Side-chain replacements in an antibody Fv directed at toxin RelE

RelE is the toxin of a bacterial toxin–antitoxin system. The site considered here is a mostly helical surface, rich in charged residues, with a short connecting loop and an adjacent strand.

Target sequence: MDYKIKFLKNVTEKDLPSLPIKIESRVNKAIQERLTVDPVNLGEPLYHSFKGFRRLRVGDYRIMYCADTTKHEVTIVTIGHRDTIYEKALKVLKNHVFQ

Starting Fv: VH: EVQLVESGGGLVQPGGSLRLSCAASGFTLSENQMNWVRQAPGKGLEWVGEIKPKSQGGTTHYAESVKGRFTISRDDSKNSLYLQMNSLKTEDTAVYYCARLGSFLVAIGGKIRRTAPWGQGTTVTVSS VL: DIVMTQTPLSLSVTPGQPASISCKSSQSLDEDEPVTLLNWVLQKPGQSPQRLIYEVSNRDSGVPDRFSGSGSGTDFTLKISRVEAEDVGVYYCMQLERRVTFGQGTKLEIK

Co-folded model of the target and the binder:
Amino acid sequence: MDYKIKFLKNVTEKDLPSLPIKIESRVNKAIQERLTVDPVNLGEPLYHSFKGFRRLRVGDYRIMYCADTTKHEVTIVTIGHRDTIYEKALKVLKNHVFQ
Amino acid sequence: EVQLVESGGGLVQPGGSLRLSCAASGFTLSENQMNWVRQAPGKGLEWVGEIKPKSQGGTTHYAESVKGRFTISRDDSKNSLYLQMNSLKTEDTAVYYCARLGSFLVAIGGKIRRTAPWGQGTTVTVSS
Amino acid sequence: DIVMTQTPLSLSVTPGQPASISCKSSQSLDEDEPVTLLNWVLQKPGQSPQRLIYEVSNRDSGVPDRFSGSGSGTDFTLKISRVEAEDVGVYYCMQLERRVTFGQGTKLEIK
């Protein structure tokens, strides 16, 4: 049974389109083929400030997401280079608190 | 909805200049790698150049046939892409398209769609 | 630059018959990568180009399943299992691996 993929607005408006073209394509493929099928086992759990989130590695890039195994939904929170992803993620999560 | 609309084409003499515009709607142009592609009458598609997203430094690259004569730029406040064409030659006669050639995801009607939009094109004629 | 060479450059097909278009690249496009940035673009008469197939074999939304793409390395193919009148136009392969280059185009006509 496949997971539905949801994207936060920052991902579709900025993170994905601003990636190098080859990386964007690899990231999209990883989401469609891995995170729709087994988001819990194919990504790594995160801890501390990011407890409850997971990451999937695509080269030097990371897909940060959370999975709801009850609703069968994956929410893509942010995508970025390994060197900047966590700083970027903190900004995104602070802005999303209003939901 | 995602749209690209070119304008600024026309008739110009060899050695002249012309500036083409491409207005984007439905997505943030500065976050996207954008391309100019042209098609001479009765000929195939030819890549003209690209501009990288702002996050990749906004750097530009050009085909050898136009390098040094054409300049790609954008205006983030107008969500518009430009092609400045100088020292025009008869060989530059073509329909010019702006396009997002690599796939990207966009929300259309509440659904996520994979798209790679092209504009309708604007015609440049370089003739004595 | 990666040169893309299409064959044939012109194709005249009786409706209902299959068609096949070859695209060869001057260098391999998919060395040890999970994706290959090889697309097919269709330009119908009087229209702007529009993408048909992305990443070798994926049909864009609304593209009939009689269109299929395949290939790897330097050799790629677009097949139409049964050509219809609406398939008339010029088909281009294009690569996005290094800059952008297009094949010469293949004009498909109905006999």

All structures and effects described here come from computation, not from experiment. Residues are numbered sequentially along each chain; those of the binder carry VH or VL, and those without a prefix belong to the target. Each mutant is made from, and compared with, the working design, meaning the best variant up to that point.

(1) VL E55->N leaves the Fv a far weaker predicted binder. The glutamate, in CDR-L2, forms a hydrogen bond to S25, whereas the mutant cannot be placed reliably on the target. The shorter, neutral asparagine may lack the reach or the charge for that bond.

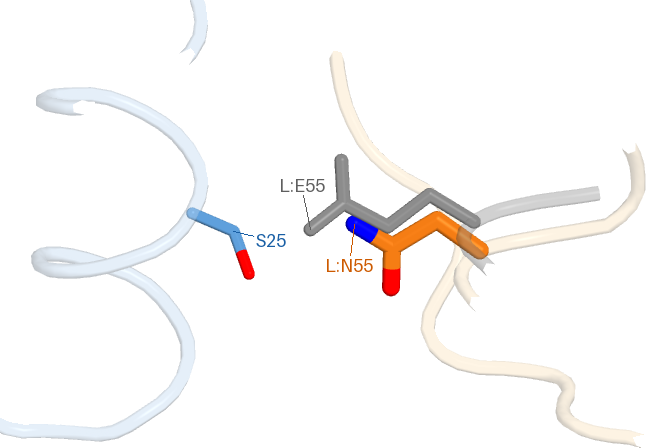
VL E55->N beside target S25, with the old side chain in gray, the new one in orange and the target in blue. These views use one predicted model apiece and draw its polar contacts as dashes; the discussion ignores those that don't recur across predictions.

(2) Should VH N32->F + VH Q56->A + VL P34->D be made, recognition is expected to deteriorate sharply. VH N32 grazes P17, VH Q56 bonds to the backbone of S18 and L19 and rests on P20, and VL P34 contacts R26 and K29. Alanine cannot supply the glutamine's hydrogen bonds, but the loss cannot be assigned to any single replacement.

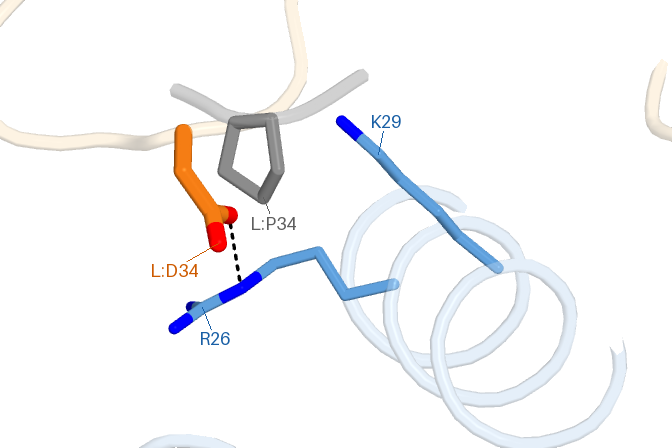
VL P34->D with target R26 and K29.

(3) VH F104->P appears highly detrimental to predicted binding. This CDR-H3 phenylalanine only brushes P17 and E24, so its contacts hardly explain why the mutant lacks a well-defined complex. Proline may distort the loop backbone.

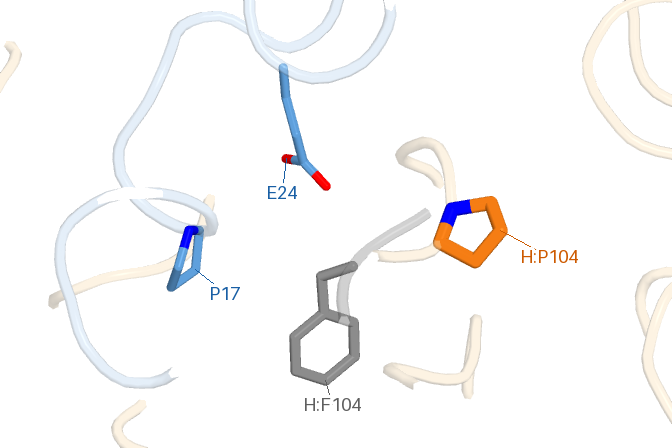
VH F104->P with target P17 and E24.

(4) VL V35->Y makes a much weaker binder in the model. The CDR-L1 valine nestles among K22, S25, R26 and K29, with a backbone hydrogen bond to K22. Tyrosine yields no dependable binding mode, plausibly because its ring is too large for this niche.

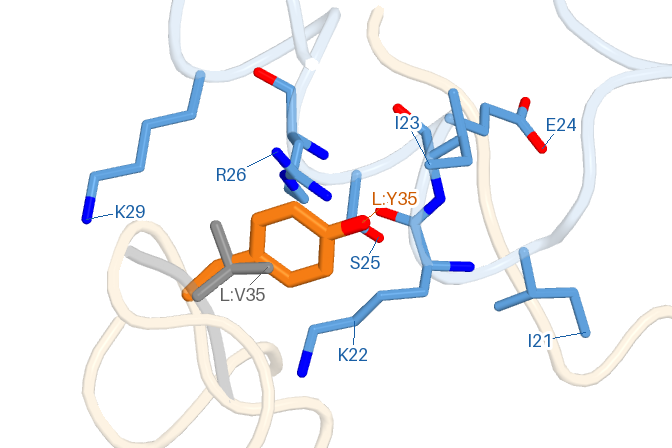
VL V35->Y, laid onto the working design's pose, with target I21 to R26 and K29.

(5) With VH N32->M, recognition is predicted to deteriorate greatly. The CDR-H1 asparagine makes only marginal contact with P17, yet methionine leaves the complex poorly defined. The contacts do not account for this; the small polar residue perhaps supports the shape of its loop.

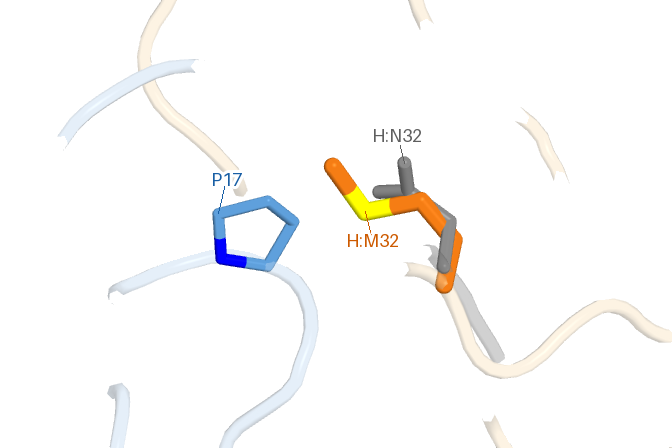
VH N32->M, superimposed on the working design's pose, near target P17.

(6) VH E31->F + VH N32->G + VH F104->L appears very harmful to computed binding. VH E31 lies against K14 and shares a backbone hydrogen bond with S18, while the other two residues scarcely reach the target. No reliable complex emerges. Loss of an acid beside K14 and added flexibility from glycine are both possible causes.

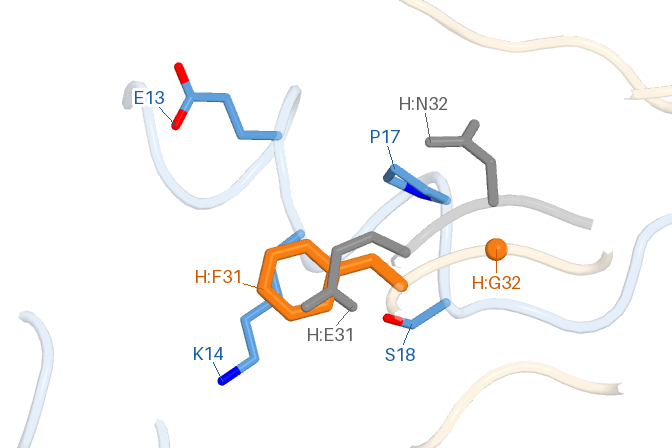
VH E31->F + VH N32->G with target E13, K14, P17 and S18.

(7) VL P34->E leaves the Fv a far stronger predicted binder and enters the working design. Proline rests against R26, whereas glutamate forms a salt bridge with it and keeps the backbone hydrogen bond to K29. Neighbouring VL E33 gives up its contacts with K22 and R26 in this model. An additional acid probably suits this basic face of the helix.

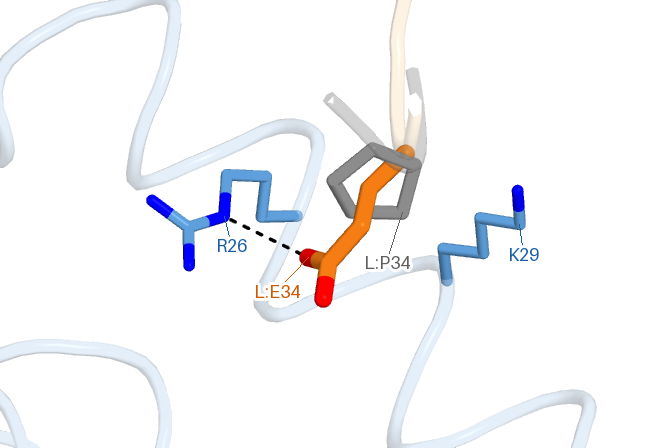
VL P34->E with target R26 and K29.

(8) Should VH R100->N be made, modelled recognition will deteriorate severely. The CDR-H3 arginine bonds to the backbone of P17 and forms a salt bridge with E24. Asparagine is uncharged and probably too short to span these partners, and the mutant has no trustworthy placement.

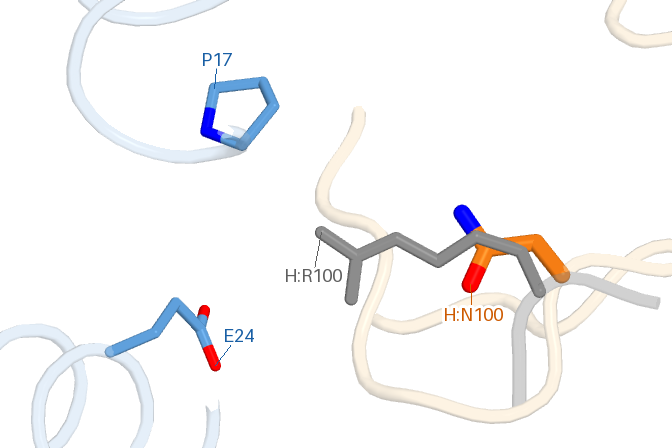
VH R100->N with target P17 and E24.

(9) VH L101->P appears beneficial to predicted binding and is carried forward. Leucine has no consistent target contact, but proline lies against I21. Further along CDR-H3, VH L105 gains contact with N28, VH A107 with F7 and VH I112 with I5, suggesting that the rigid ring holds the loop in a favorable shape.

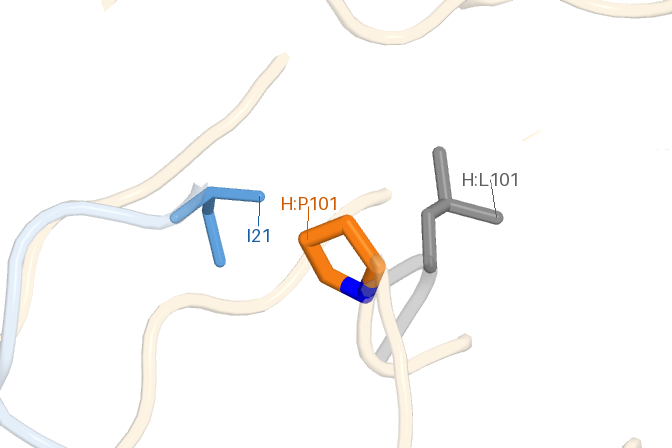
VH L101->P with target I21.

(10) VH E31->R + VH N32->I + VH I112->L gives a far weaker computed binder. In the working design VH E31 contacts K14 and S18, VH N32 meets P17, and VH I112 lies against I5, F7 and Q32. The mutant's contacts are uncertain. Arginine may be repelled by K14, although VH position 32 is already sensitive to replacement on its own.

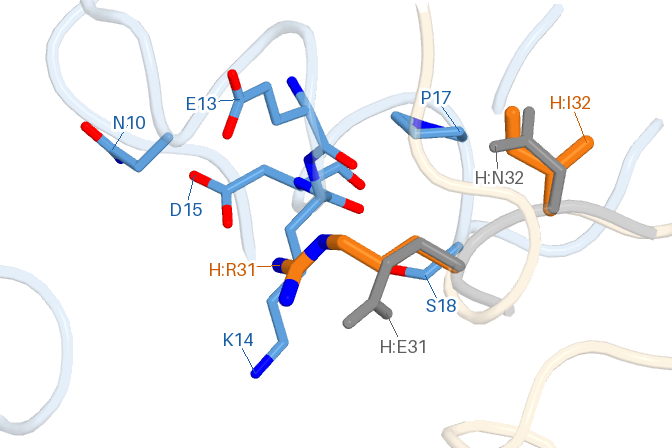
VH E31->R + VH N32->I, laid onto the working design's pose, near target E13, K14, P17 and S18.

(11) With VL V35->Q, recognition is expected to decline steeply. The valine's close fit among K22, S25, R26 and K29 gives way to an ill-defined complex. Together with the tyrosine result, this suggests a need for a compact, nonpolar side chain.

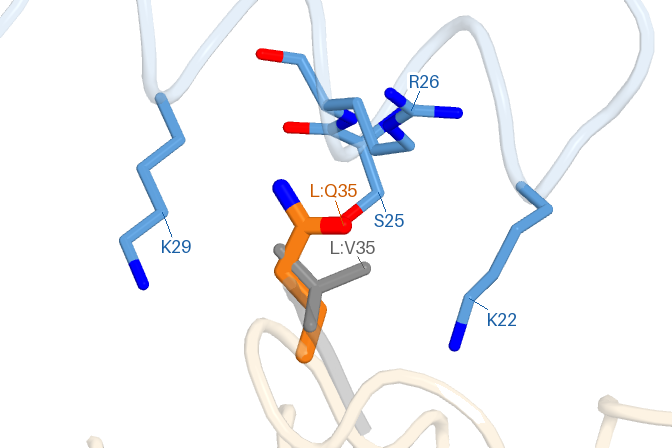
VL V35->Q with target K22, S25, R26 and K29.

(12) VH R100->K + VH S103->V + VL E33->V appears strongly detrimental to modelled binding. Beforehand, VH R100 engages P17 and E24, VH S103 skims E24 and N28, and VL E33 is again seen touching K22 and pairing with R26. The mutant cannot be positioned with confidence. Lysine keeps the charge but lacks arginine's forked hydrogen-bonding group, and CDR-L1 loses an acid; either could contribute.

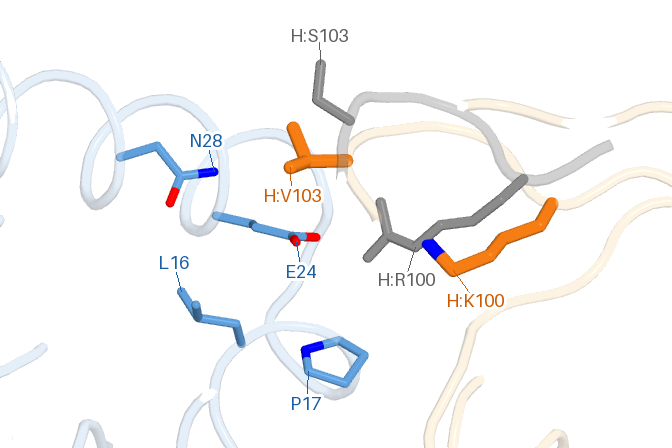
VH R100->K + VH S103->V with target L16, P17, E24 and N28.

(13) VH E31->H + VH A107->Q + VL E34->D leaves the Fv a stronger predicted binder, and all three are retained. Histidine keeps the contacts with K14 and S18, adding hydrogen bonds to the E13 backbone and, through its own backbone, to S18. Where alanine simply touches F7, glutamine bonds to the F7 backbone and to T12. Aspartate keeps the bond to K29 and forms the R26 salt bridge, which VL E34 no longer shows at this stage. Elsewhere, VH S103 gains a backbone bond to N28, while VH L105 leaves F7 and L16 and VH I112 leaves I5. The new polar contacts probably outweigh the lost packing, but their separate contributions are unknown.

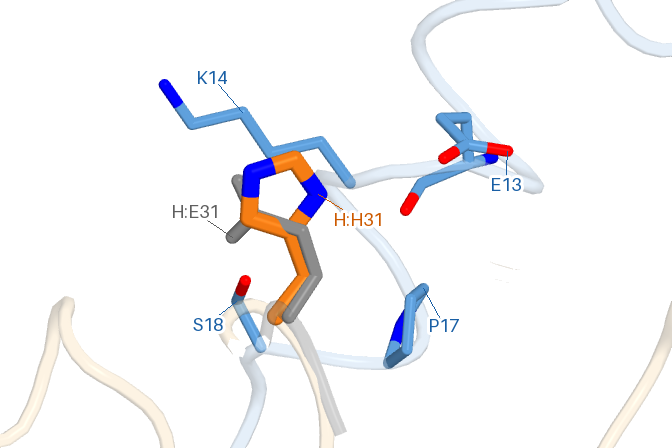
VH E31->H with target E13, K14, P17 and S18.

(14) Should VH I112->Y be made, predicted recognition will continue essentially unaltered, so isoleucine stays. Tyrosine preserves the packing against F7 and bonds to its backbone, but VH Q107 loses its own bond there. VH F104, VH L105 and VH R114 gain contacts with P17, F7 and N28 respectively, while VH S103 and VH L105 release N28. Gains and losses seem to cancel.

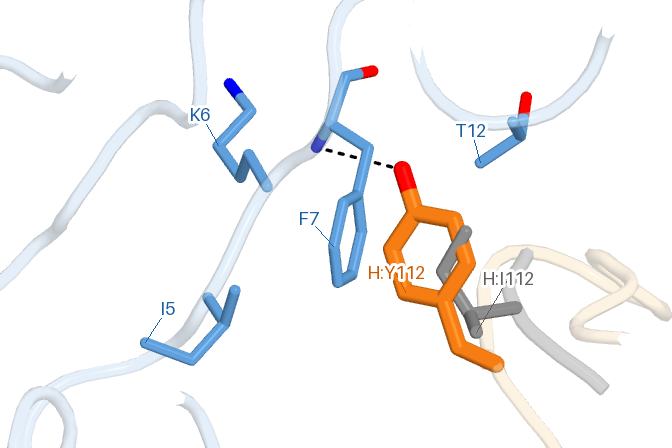
VH I112->Y with target I5, K6, F7 and T12.

(15) VH S55->R appears inconsequential for computed binding and is not adopted. The CDR-H2 serine only grazes S18, whereas arginine lies along K14 and S18 and forms a salt bridge with D15. That gain may be offset by the nearby positive charges of K14 and K88, and by the loss of the bond from VH R100 to P17.

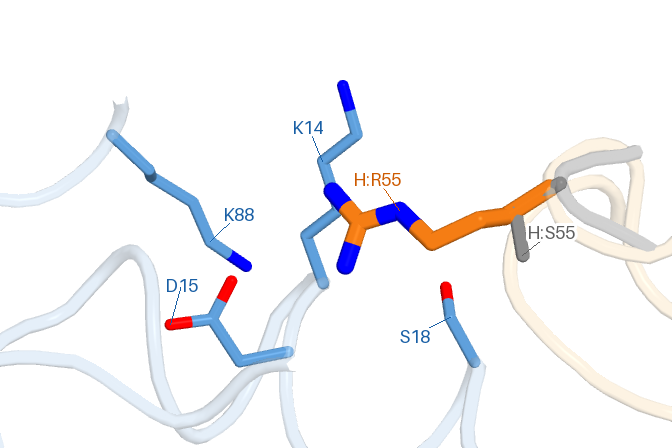
VH S55->R with target K14, D15, S18 and K88.

(16) VH P53->S + VL D34->L + VL V35->E leaves a far weaker predicted binder. Serine exchanges packing against S18 for a bond to its backbone, which VH Q56 loses. Leucine touches K22 and R26 but forfeits the R26 salt bridge and the bond to K29. Glutamate pairs with K29 but lacks the valine's contacts with K22, S25 and R26. Although VL D32 gains a salt bridge with K22, the new charge pairs seem unable to replace the original fit.

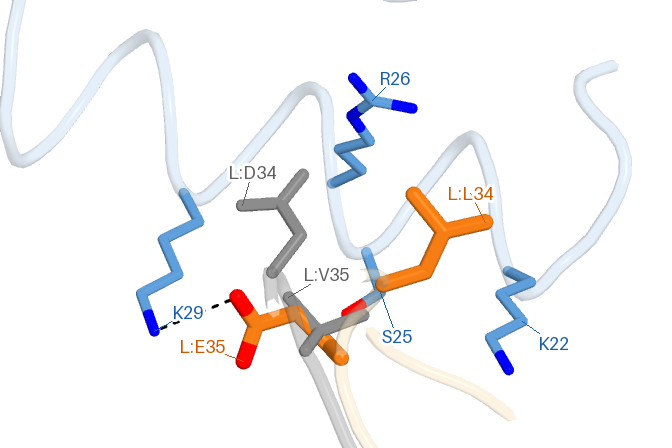
VL D34->L + VL V35->E with target K22, S25, R26 and K29.

The best design overall is mutant 13, which differs from the start by VH E31->H + VH L101->P + VH A107->Q + VL P34->D. Its interface is modelled with confidence, and it is predicted to bind far better than the starting Fv.

Final Fv: VH: EVQLVESGGGLVQPGGSLRLSCAASGFTLSHNQMNWVRQAPGKGLEWVGEIKPKSQGGTTHYAESVKGRFTISRDDSKNSLYLQMNSLKTEDTAVYYCARPGSFLVQIGGKIRRTAPWGQGTTVTVSS VL: DIVMTQTPLSLSVTPGQPASISCKSSQSLDEDEDVTLLNWVLQKPGQSPQRLIYEVSNRDSGVPDRFSGSGSGTDFTLKISRVEAEDVGVYYCMQLERRVTFGQGTKLEIK

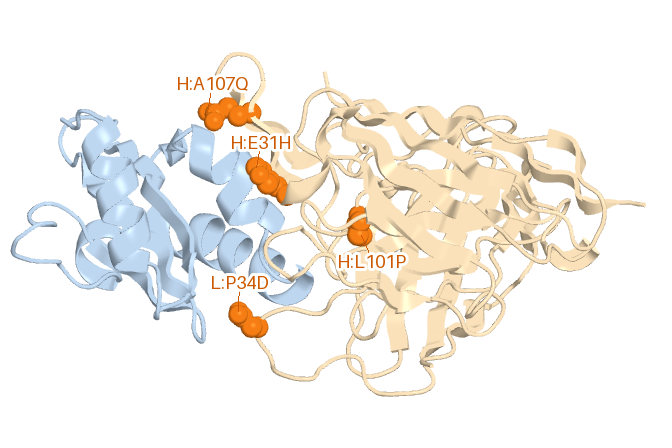
The final complex, with the target in pale blue, the binder in pale orange and side chains that differ from the start as orange spheres.

Against the basic helix bearing K22, R26 and K29, the predictions favor acidic residues around a compact nonpolar centre. Aspartate or glutamate at VL 34 faces R26, VL E55 bonds to S25 and VL V35 fits closely against the helix, supported by the untested VL L37 and VL E97 at K22. In VH, they favor arginine at 100 to link P17 and E24, and proline at 101, probably for loop shape. VH H31 and VH Q107 add hydrogen bonds to the target backbone, though their benefit is seen only together with VL D34. VH P53 and VH Q56 cover S18 and P20, and either isoleucine or tyrosine serves at VH 112 against F7.

The predictions disfavor larger or polar residues at VL 35 and short neutral substitutes for VL E55 or VH R100. They also argue against replacing VH N32 or placing proline at VH 104, even though both positions make little contact. An added salt bridge amid like charges, as at VH 55, brings no expected gain.